Biochemist: A phenylalanine on a target loop sits at the heart of this site. The target is a DUF4160 domain-containing protein from a Rhodospirillaceae bacterium, and the binder is a nanobody.

Target: MPRINDARQGIEISIFFGDHDPPYVHIYDAGQKAKVDIASGEIIEGRLSRSGYKKVTAWLDRNREFAMTKWDEFCR

Starting binder: QVQLQESGGGLVQAGGSLRLSCAASGTTDDIYQMGWYRQAPGKERELVAGIGDGFPPNYADSVKSRFTISRDNAKNTVYLQMNSLKPEDTAVYYCAAALRRDLLTLYWGQGTQVTVSS

Backbone model:
């Protein structure tokens, strides 16, 4: 489990079973919620702080293929 | 971590019904969703139904209106009510759970066989 997903130390990243394309992740950080497109890294719903968004985009930049693989596992 | 135990599978005639149960134990506080998948011999595993915090239950098109997923949060248990069963529903049914703190990791039960005879 990556350290940035510890609720005490970072953001929470999740995918819901059976969600619809295009692929995104749910983000919970510091009381805020957002949906972030996996491919583009853009917020498609909700909002994040500047620091929260930087953490998400940094994570996606390193883990985009992993996140897309997980999308298929959860939603297909 | 978390352990999932399915029950309720078995042999049933076409048109019949079964109710599957999946009880979670261990570190259940972090579970944010549970669901059912199935795999028939020689086929890929497929999602059957999911239920979780913050969204309505969803279902594969092939089981809509016939299957109902529900949960009892007090018991950390999810159920799958399967009505109007067809031979093509024959499969091993697996319970799955996702935890908030285990980044995108799925936990799986051992599976329970459902066999629908004509």
């Amino acid at each position: 489990m990556p350290r940035i997903n510890d609720a005490r130390q970072g953001i929470e990243i999740s995918i819901f079973f059976g969600d619809h394309d295009p692929p995104y992740v749910h983000i919970y950080d510091a009381g805020q919620k957002a949906k972030v497109d996996i491919a583009s890294g853009e917020i498609i719903e909700g909002r994040l702080s500047r620091s929260g968004y930087k953490k998400v985009t940094a994570w996606l930049d390193r883990n985009r293929e992993f996140a897309m693989t997980k999308w298929d596992e959860f939603c297909r | 971590q978390v352990q999932l135990q399915e029950s309720g599978g078995g042999l049933v005639q076409a048109g019949g019904s079964l109710r599957l149960s999946c009880a979670a134990s261990g570190t259940t506080d972090d579970i944010y969703q549970m669901g059912w998948y199935r795999q028939a011999p020689g086929k890929e595993r497929e999602l059957v139904a999911g239920i979780g915090d913050g969204f309505p239950p969803n279902y594969a098109d092939s089981v809509k209106s016939r299957f109902t997923i529900s949960r009892d949060n007090a018991k950390n248990t999810v159920y799958l009510q399967m009505n109007s069963l067809k031979p093509e529903d024959t499969a091993v049914y697996y319970c799955a759970a996702a935890l908030r703190r285990d980044l995108l990791t799925l936990y799986w039960g051992q599976g329970t066989q459902v066999t629908v005879s004509s």

How do they meet?

Structural biologist: Every structure and binding outcome here is computed, not measured. Numbering sequentially along each chain, that phenylalanine is Phe17. Binder Gln33, Tyr37, Leu47 and Leu106 surround it, while binder Gln33 and Asn58 hydrogen-bond to its backbone. Target Phe16 and helical Phe74 extend the hydrophobic patch.

Biochemist: The first candidate is Asp53Val + Leu103Pro. In CDR2, Asp53 grazes target Phe16; in CDR3, Leu103 rests against target Trp59 and Phe66. Keep or toss, binding-wise?

Structural biologist: Keep; predicted binding improves, making this the incumbent, our best so far. Val53 has no lasting contact, while Pro103 meets target Ser14. Proline may stiffen the loop usefully, but either replacement could be responsible.

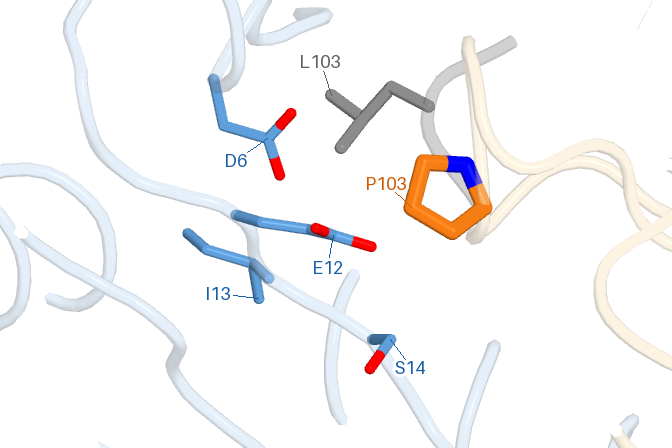
Leu103Pro near target Glu12, Ile13 and Ser14, with the old binder overlaid on the new pose (old side chain gray, new orange, target blue). Only one of the repeated predictions is pictured each time, with dashes for its possible hydrogen bonds; some don't hold up in repeat predictions, and the text doesn't count them.

Biochemist: In CDR1, Tyr32 leans on target Phe16; in CDR2, Asn58 bonds to target Phe17 and touches Gly18. Is Tyr32Asp + Asn58Asp better, worse or the same as the incumbent?

Structural biologist: Far worse, as predicted, with no reliable binding arrangement. Aspartate cannot donate a hydrogen bond as asparagine's side chain can, and charges beside phenylalanines may be costly.

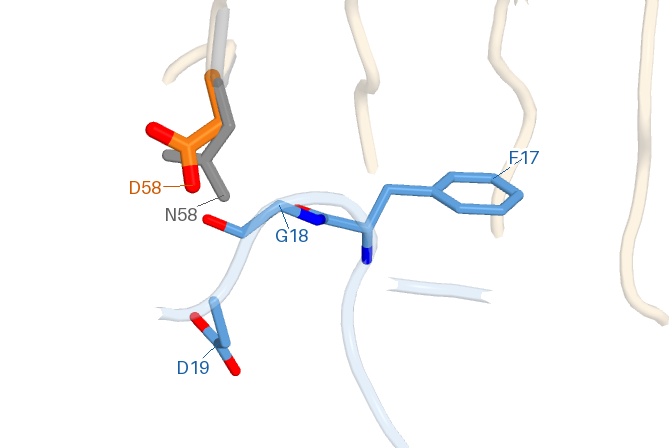
Asn58Asp overlaid on the earlier pose, near target Phe17, Gly18 and Asp19.

Biochemist: I need a binder at least as good as the incumbent. Tyr32Gln + Leu106Tyr changes that same tyrosine and the CDR3 leucine contacting target Phe17, Glu73 and Phe74. Does it clear that bar?

Structural biologist: No, its predicted binding falls far short, and its placement is uncertain. Tyrosine may be too bulky between the target's rings, though Gln32 could also contribute.

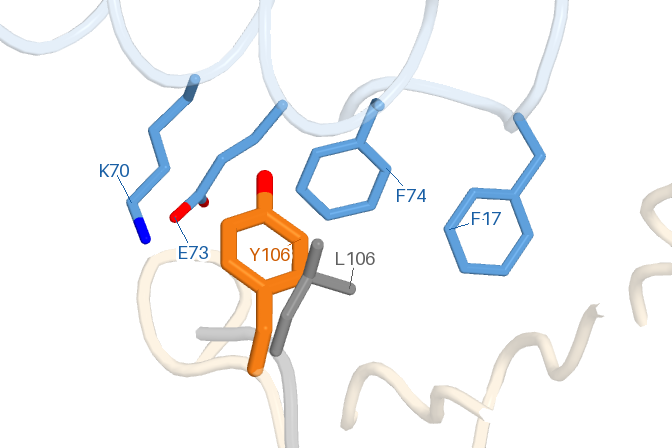
Leu106Tyr overlaid on the earlier pose, near target Phe17, Glu73 and Phe74.

Biochemist: In CDR3, Leu104 nestles against target Ser14, Ile15, Phe66 and Lys70, its backbone hydrogen-bonding to that lysine. Leu104Gln: keep or toss?

Structural biologist: Toss; modelled binding worsens sharply, and no convincing complex forms. A polar amide probably sheds water in this largely hydrophobic spot without finding compensating partners.

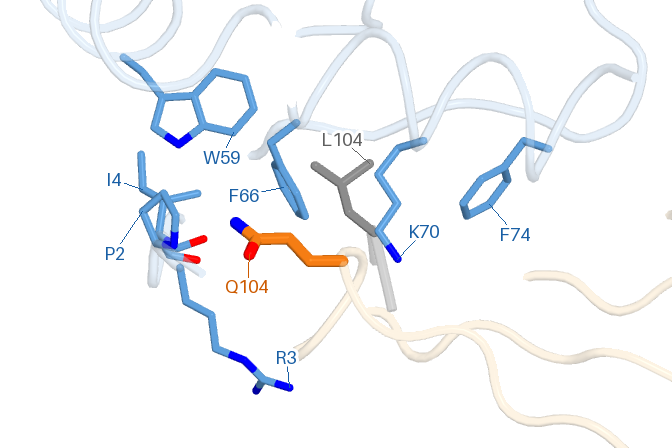
Leu104Gln overlaid on the earlier pose, near target Trp59, Phe66 and Lys70.

Biochemist: Binder Tyr32 contacts target Phe16, while CDR3's Arg100 and Asp102 only brush target Glu12 and Arg3, respectively. How does Tyr32Val + Arg100His + Asp102Tyr compare with the incumbent?

Structural biologist: Far worse in the prediction, with no dependable pose. Losing complementary charges may matter, as may valine's branching near the backbone; the effects cannot be separated.

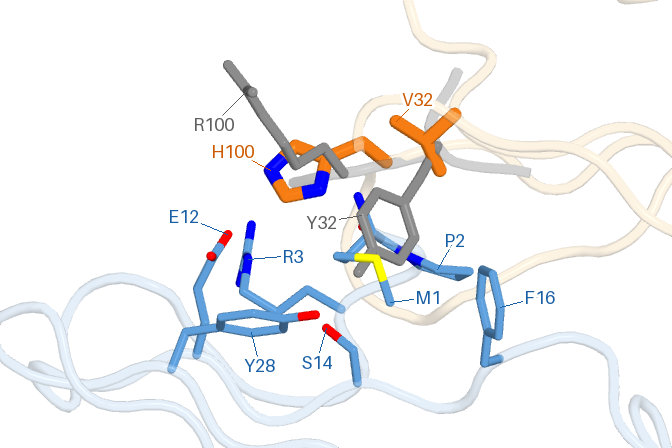
Tyr32Val + Arg100His near target Glu12, Ser14 and Phe16.

Biochemist: Tyr32Leu alone also removes the ring lying against target Phe16. Does it at least match the incumbent?

Structural biologist: Yes, and surpasses it in predicted binding, becoming the new incumbent. Leu32 holds no persistent target contact, so the contacts don't explain the gain. Evidently the aromatic ring is dispensable.

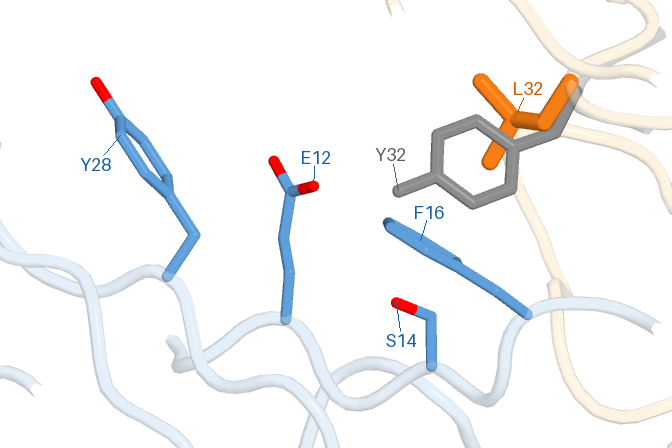
Tyr32Leu near target Ser14, Phe16 and Tyr28.

Biochemist: Binder Leu104 now sits against target Ser14, Ile15 and Trp59, still bonding to Lys70. Leu104Gly: keep or toss?

Structural biologist: Toss; computed binding worsens greatly, leaving no trustworthy pose. In this background, removing the side chain may leave a gap and loosen CDR3.

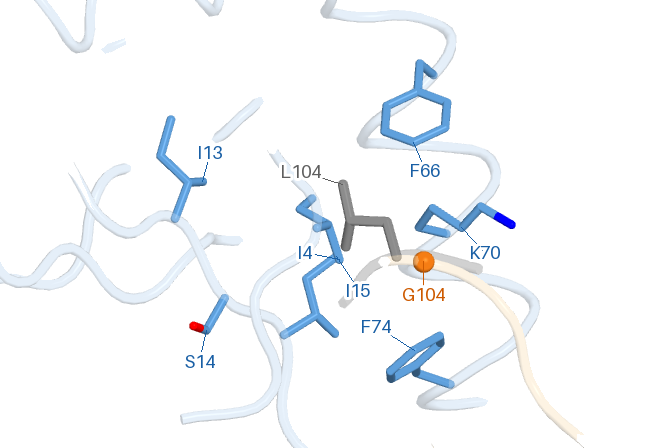
Leu104Gly near target Ser14, Ile15, Phe66 and Lys70.

Biochemist: Gly52 in CDR2 has no regular target partner. Is Gly52Thr better, worse or the same?

Structural biologist: About the same by prediction, so the incumbent stays. Thr52 reaches target Phe16, which suggests there is room here, but an added contact need not bring an advantage.

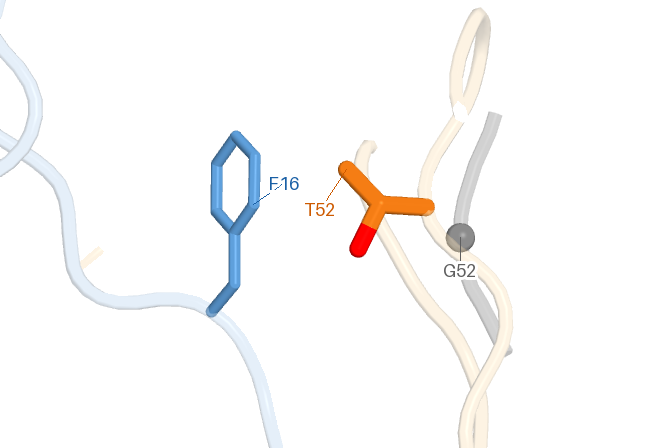
Gly52Thr beside target Phe16.

Biochemist: Gly35 in CDR1 just skims target Phe17. Does Gly35Thr clear the incumbent's bar?

Structural biologist: No, it is predicted to fall far short, without a settled pose. Glycine may leave space for the target's ring that threonine would obstruct.

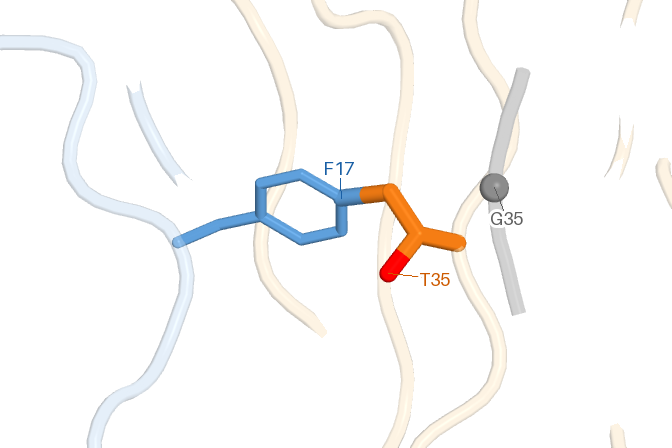
Gly35Thr beside target Phe17.

Biochemist: Binder Arg101 and Asp102 lack stable target contacts, whereas Leu104 lies against target Ser14, Ile15 and Trp59. Arg101Lys + Asp102Leu + Leu104Pro: keep or toss?

Structural biologist: Toss; expected binding drops steeply, and no clear interface emerges. Proline restricts the backbone and lacks an amide hydrogen, possibly upsetting the bond to target Lys70, though the other replacements may share the blame.

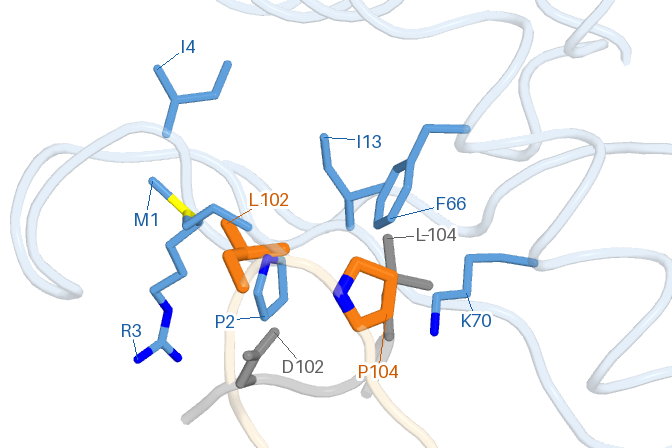
Asp102Leu + Leu104Pro overlaid on the earlier pose, near target Arg3, Phe66 and Lys70.

Biochemist: Phe55 in CDR2 contacts target Phe16, and binder Pro103 contacts target Ser14. Is Phe55Ile + Pro103Leu better, worse or the same?

Structural biologist: Worse, as modelled. Ile55 still meets target Phe16, Leu103 touches target Glu12 and Ser14, and binder Asn58 gains a hydrogen bond to target Gly18's backbone. Lost aromatic packing or loop stiffness may outweigh those additions.

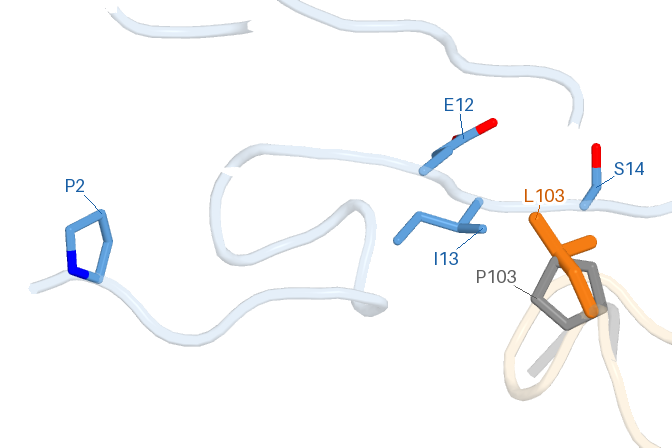
Pro103Leu near target Glu12, Ile13 and Ser14.

Biochemist: Phe55Ile + Leu104Gly replaces the ring against target Phe16 and the leucine against target Ser14, Ile15 and Trp59. Does it measure up to the incumbent?

Structural biologist: No, predicted binding is far weaker, with no credible arrangement. Trimming both side chains plausibly sacrifices packing with nothing to compensate.

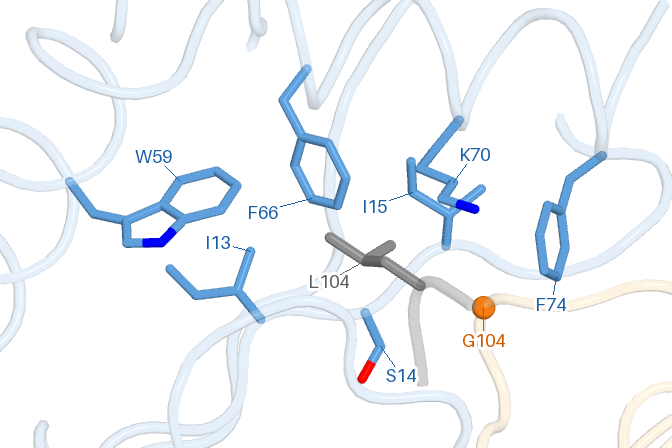
Leu104Gly near target Ser14, Ile15 and Trp59.

Biochemist: Ala96 in CDR3 lightly touches target Phe17, and binder Leu104 has those same partners. Ala96Met + Leu104Met: keep or toss?

Structural biologist: Toss; modelled binding deteriorates greatly, and the pose is unresolved. Methionine is hydrophobic but long, so it might crowd target Phe17 from position 96 or fit poorly at 104.

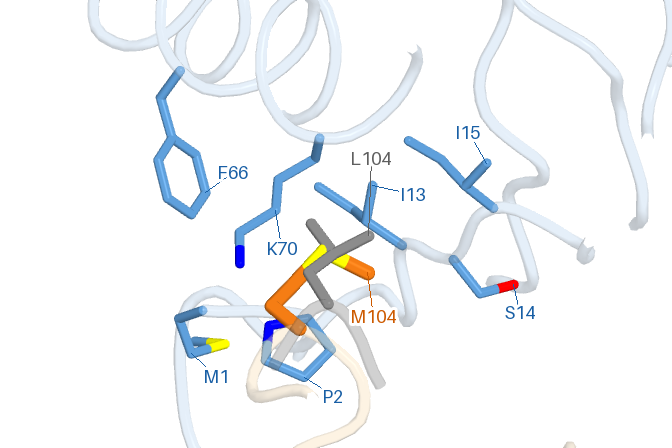
Leu104Met overlaid on the earlier pose, near target Ile15, Phe66 and Lys70.

Biochemist: Gln33 in CDR1 hydrogen-bonds to the target backbone at Ile15 and Phe17 and lies against Phe16 and Phe17. Where does Gln33Asp + Leu104Gly, which also removes the leucine beside target Trp59, stand against the incumbent?

Structural biologist: Far worse in predicted binding, with no reliable placement. Shorter, charged aspartate probably cannot reproduce glutamine's bonds, but Leu104Gly alone already fares badly, so its own cost is unclear.

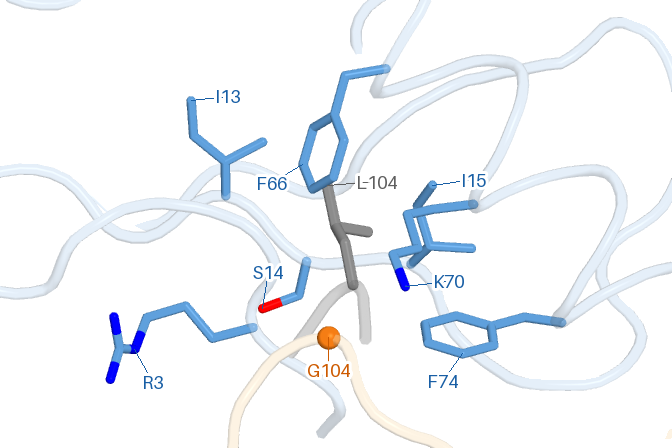
Leu104Gly near target Arg3, Ile15 and Lys70.

Biochemist: Ala98 in CDR3 touches target Phe74. Is Ala98Thr at least as good as the incumbent?

Structural biologist: Yes, it roughly matches it in the prediction, but isn't carried forward. Thr98 touches both target Phe17 and Phe74, while binder Tyr37 loses its hydrogen bond to target Glu73's backbone. Those changes may cancel.

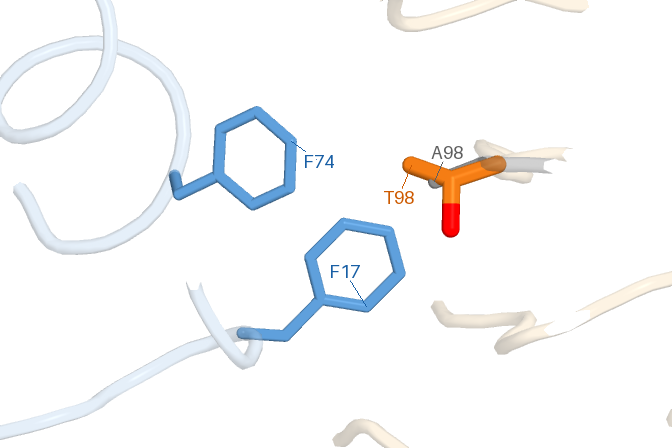
Ala98Thr beside target Phe17 and Phe74.

Biochemist: Binder Phe55 meets target Phe16, Asn58 bonds to target Phe17, and Leu106 contacts target Phe17, Glu73 and Phe74. Phe55Ile + Asn58Val + Leu106Arg: keep or toss?

Structural biologist: Toss; computed binding is far poorer, without a convincing complex. Valine's side chain cannot hydrogen-bond, and arginine brings charge among aromatic rings; any of the replacements might hurt.

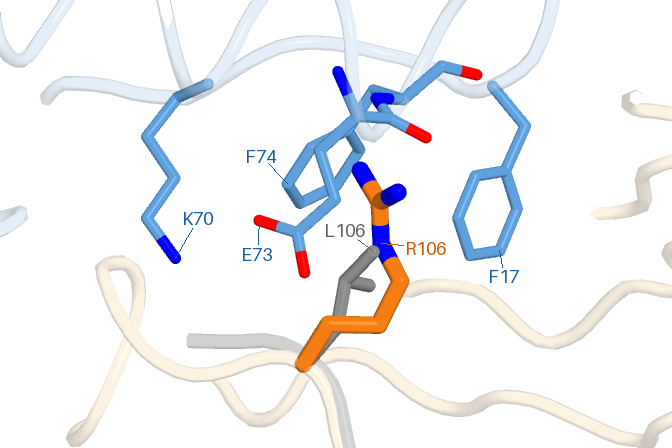
Leu106Arg overlaid on the earlier pose, near target Phe17, Glu73 and Phe74.

Biochemist: Thr28 in CDR1 has no consistent target contact, Ala98 touches target Phe74, and Leu104 meets target Ser14, Ile15 and Trp59. Is Thr28Ile + Ala98Thr + Leu104Gly better, worse or the same?

Structural biologist: Far better in predicted binding, and it becomes the incumbent. The pose shifts. Ile28 has no lasting contact, Thr98 spans target Phe17 and Phe74, and Gly104 retains the backbone bond to target Lys70. Binder Leu32 and Gln33 now reach target Pro2, and Leu47 reaches target Gly18. Meanwhile, binder Tyr37 loses its bond to target Phe74, Pro103 leaves target Ser14, and Leu106 leaves target Glu73.

Alone, Leu104Gly is very harmful and Ala98Thr neutral, so the effects depend on context. Perhaps glycine permits a repositioning that the other replacements support, though Ile28's role is unexplained.

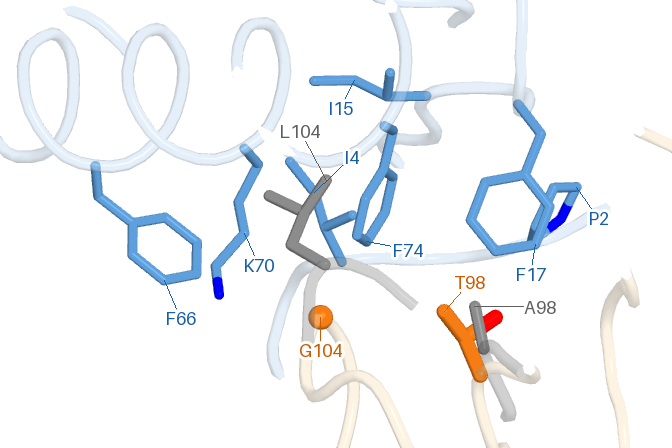
Ala98Thr + Leu104Gly near target Pro2, Phe17, Lys70 and Phe74.

Biochemist: Which design is best overall?

Structural biologist: That one, carrying Thr28Ile + Tyr32Leu + Asp53Val + Ala98Thr + Leu103Pro + Leu104Gly. It is predicted to bind far better than the start, with a confidently modelled interface.

Its sequence: QVQLQESGGGLVQAGGSLRLSCAASGTIDDILQMGWYRQAPGKERELVAGIGVGFPPNYADSVKSRFTISRDNAKNTVYLQMNSLKPEDTAVYYCAATLRRDPGTLYWGQGTQVTVSS

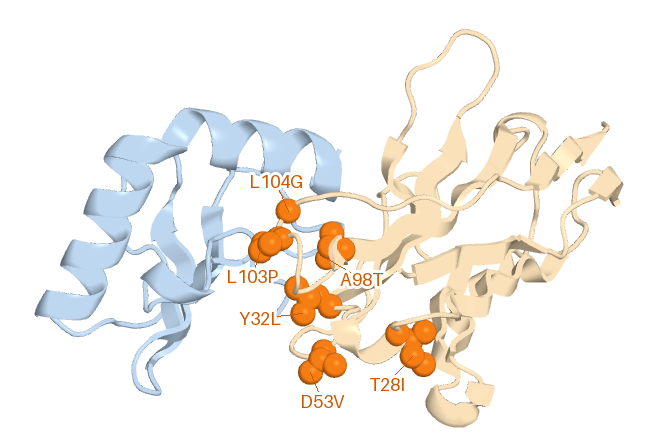
The final complex, target pale blue and binder pale orange, with side chains that differ from the start as orange spheres.

Biochemist: So what does this target want from a binder?

Structural biologist: The predictions favor a close, mostly hydrophobic enclosure for target Phe17 and Phe74, built from framework Tyr37 and Leu47 with CDR3's Thr98 and Leu106. They favor retaining neutral amides at binder positions 33 and 58 to hydrogen-bond to the target backbone, and probably an aromatic ring at 55 against target Phe16, although none of these three is changed in isolation.

Elsewhere on the binder, leucine beats tyrosine at 32, and Pro103 ends up against target Arg3, Ile4 and Asn5. Position 104 bonds through its backbone to target Lys70, preferring leucine in the earlier pose and accepting glycine only alongside Ile28 and Thr98.

The predictions argue against enlarging binder Gly35 or putting glutamine at 104. More tentatively, since these come in combinations, they disfavor bulk at 96, bulk or charge at 106, and acidic side chains facing the target's phenylalanine loop.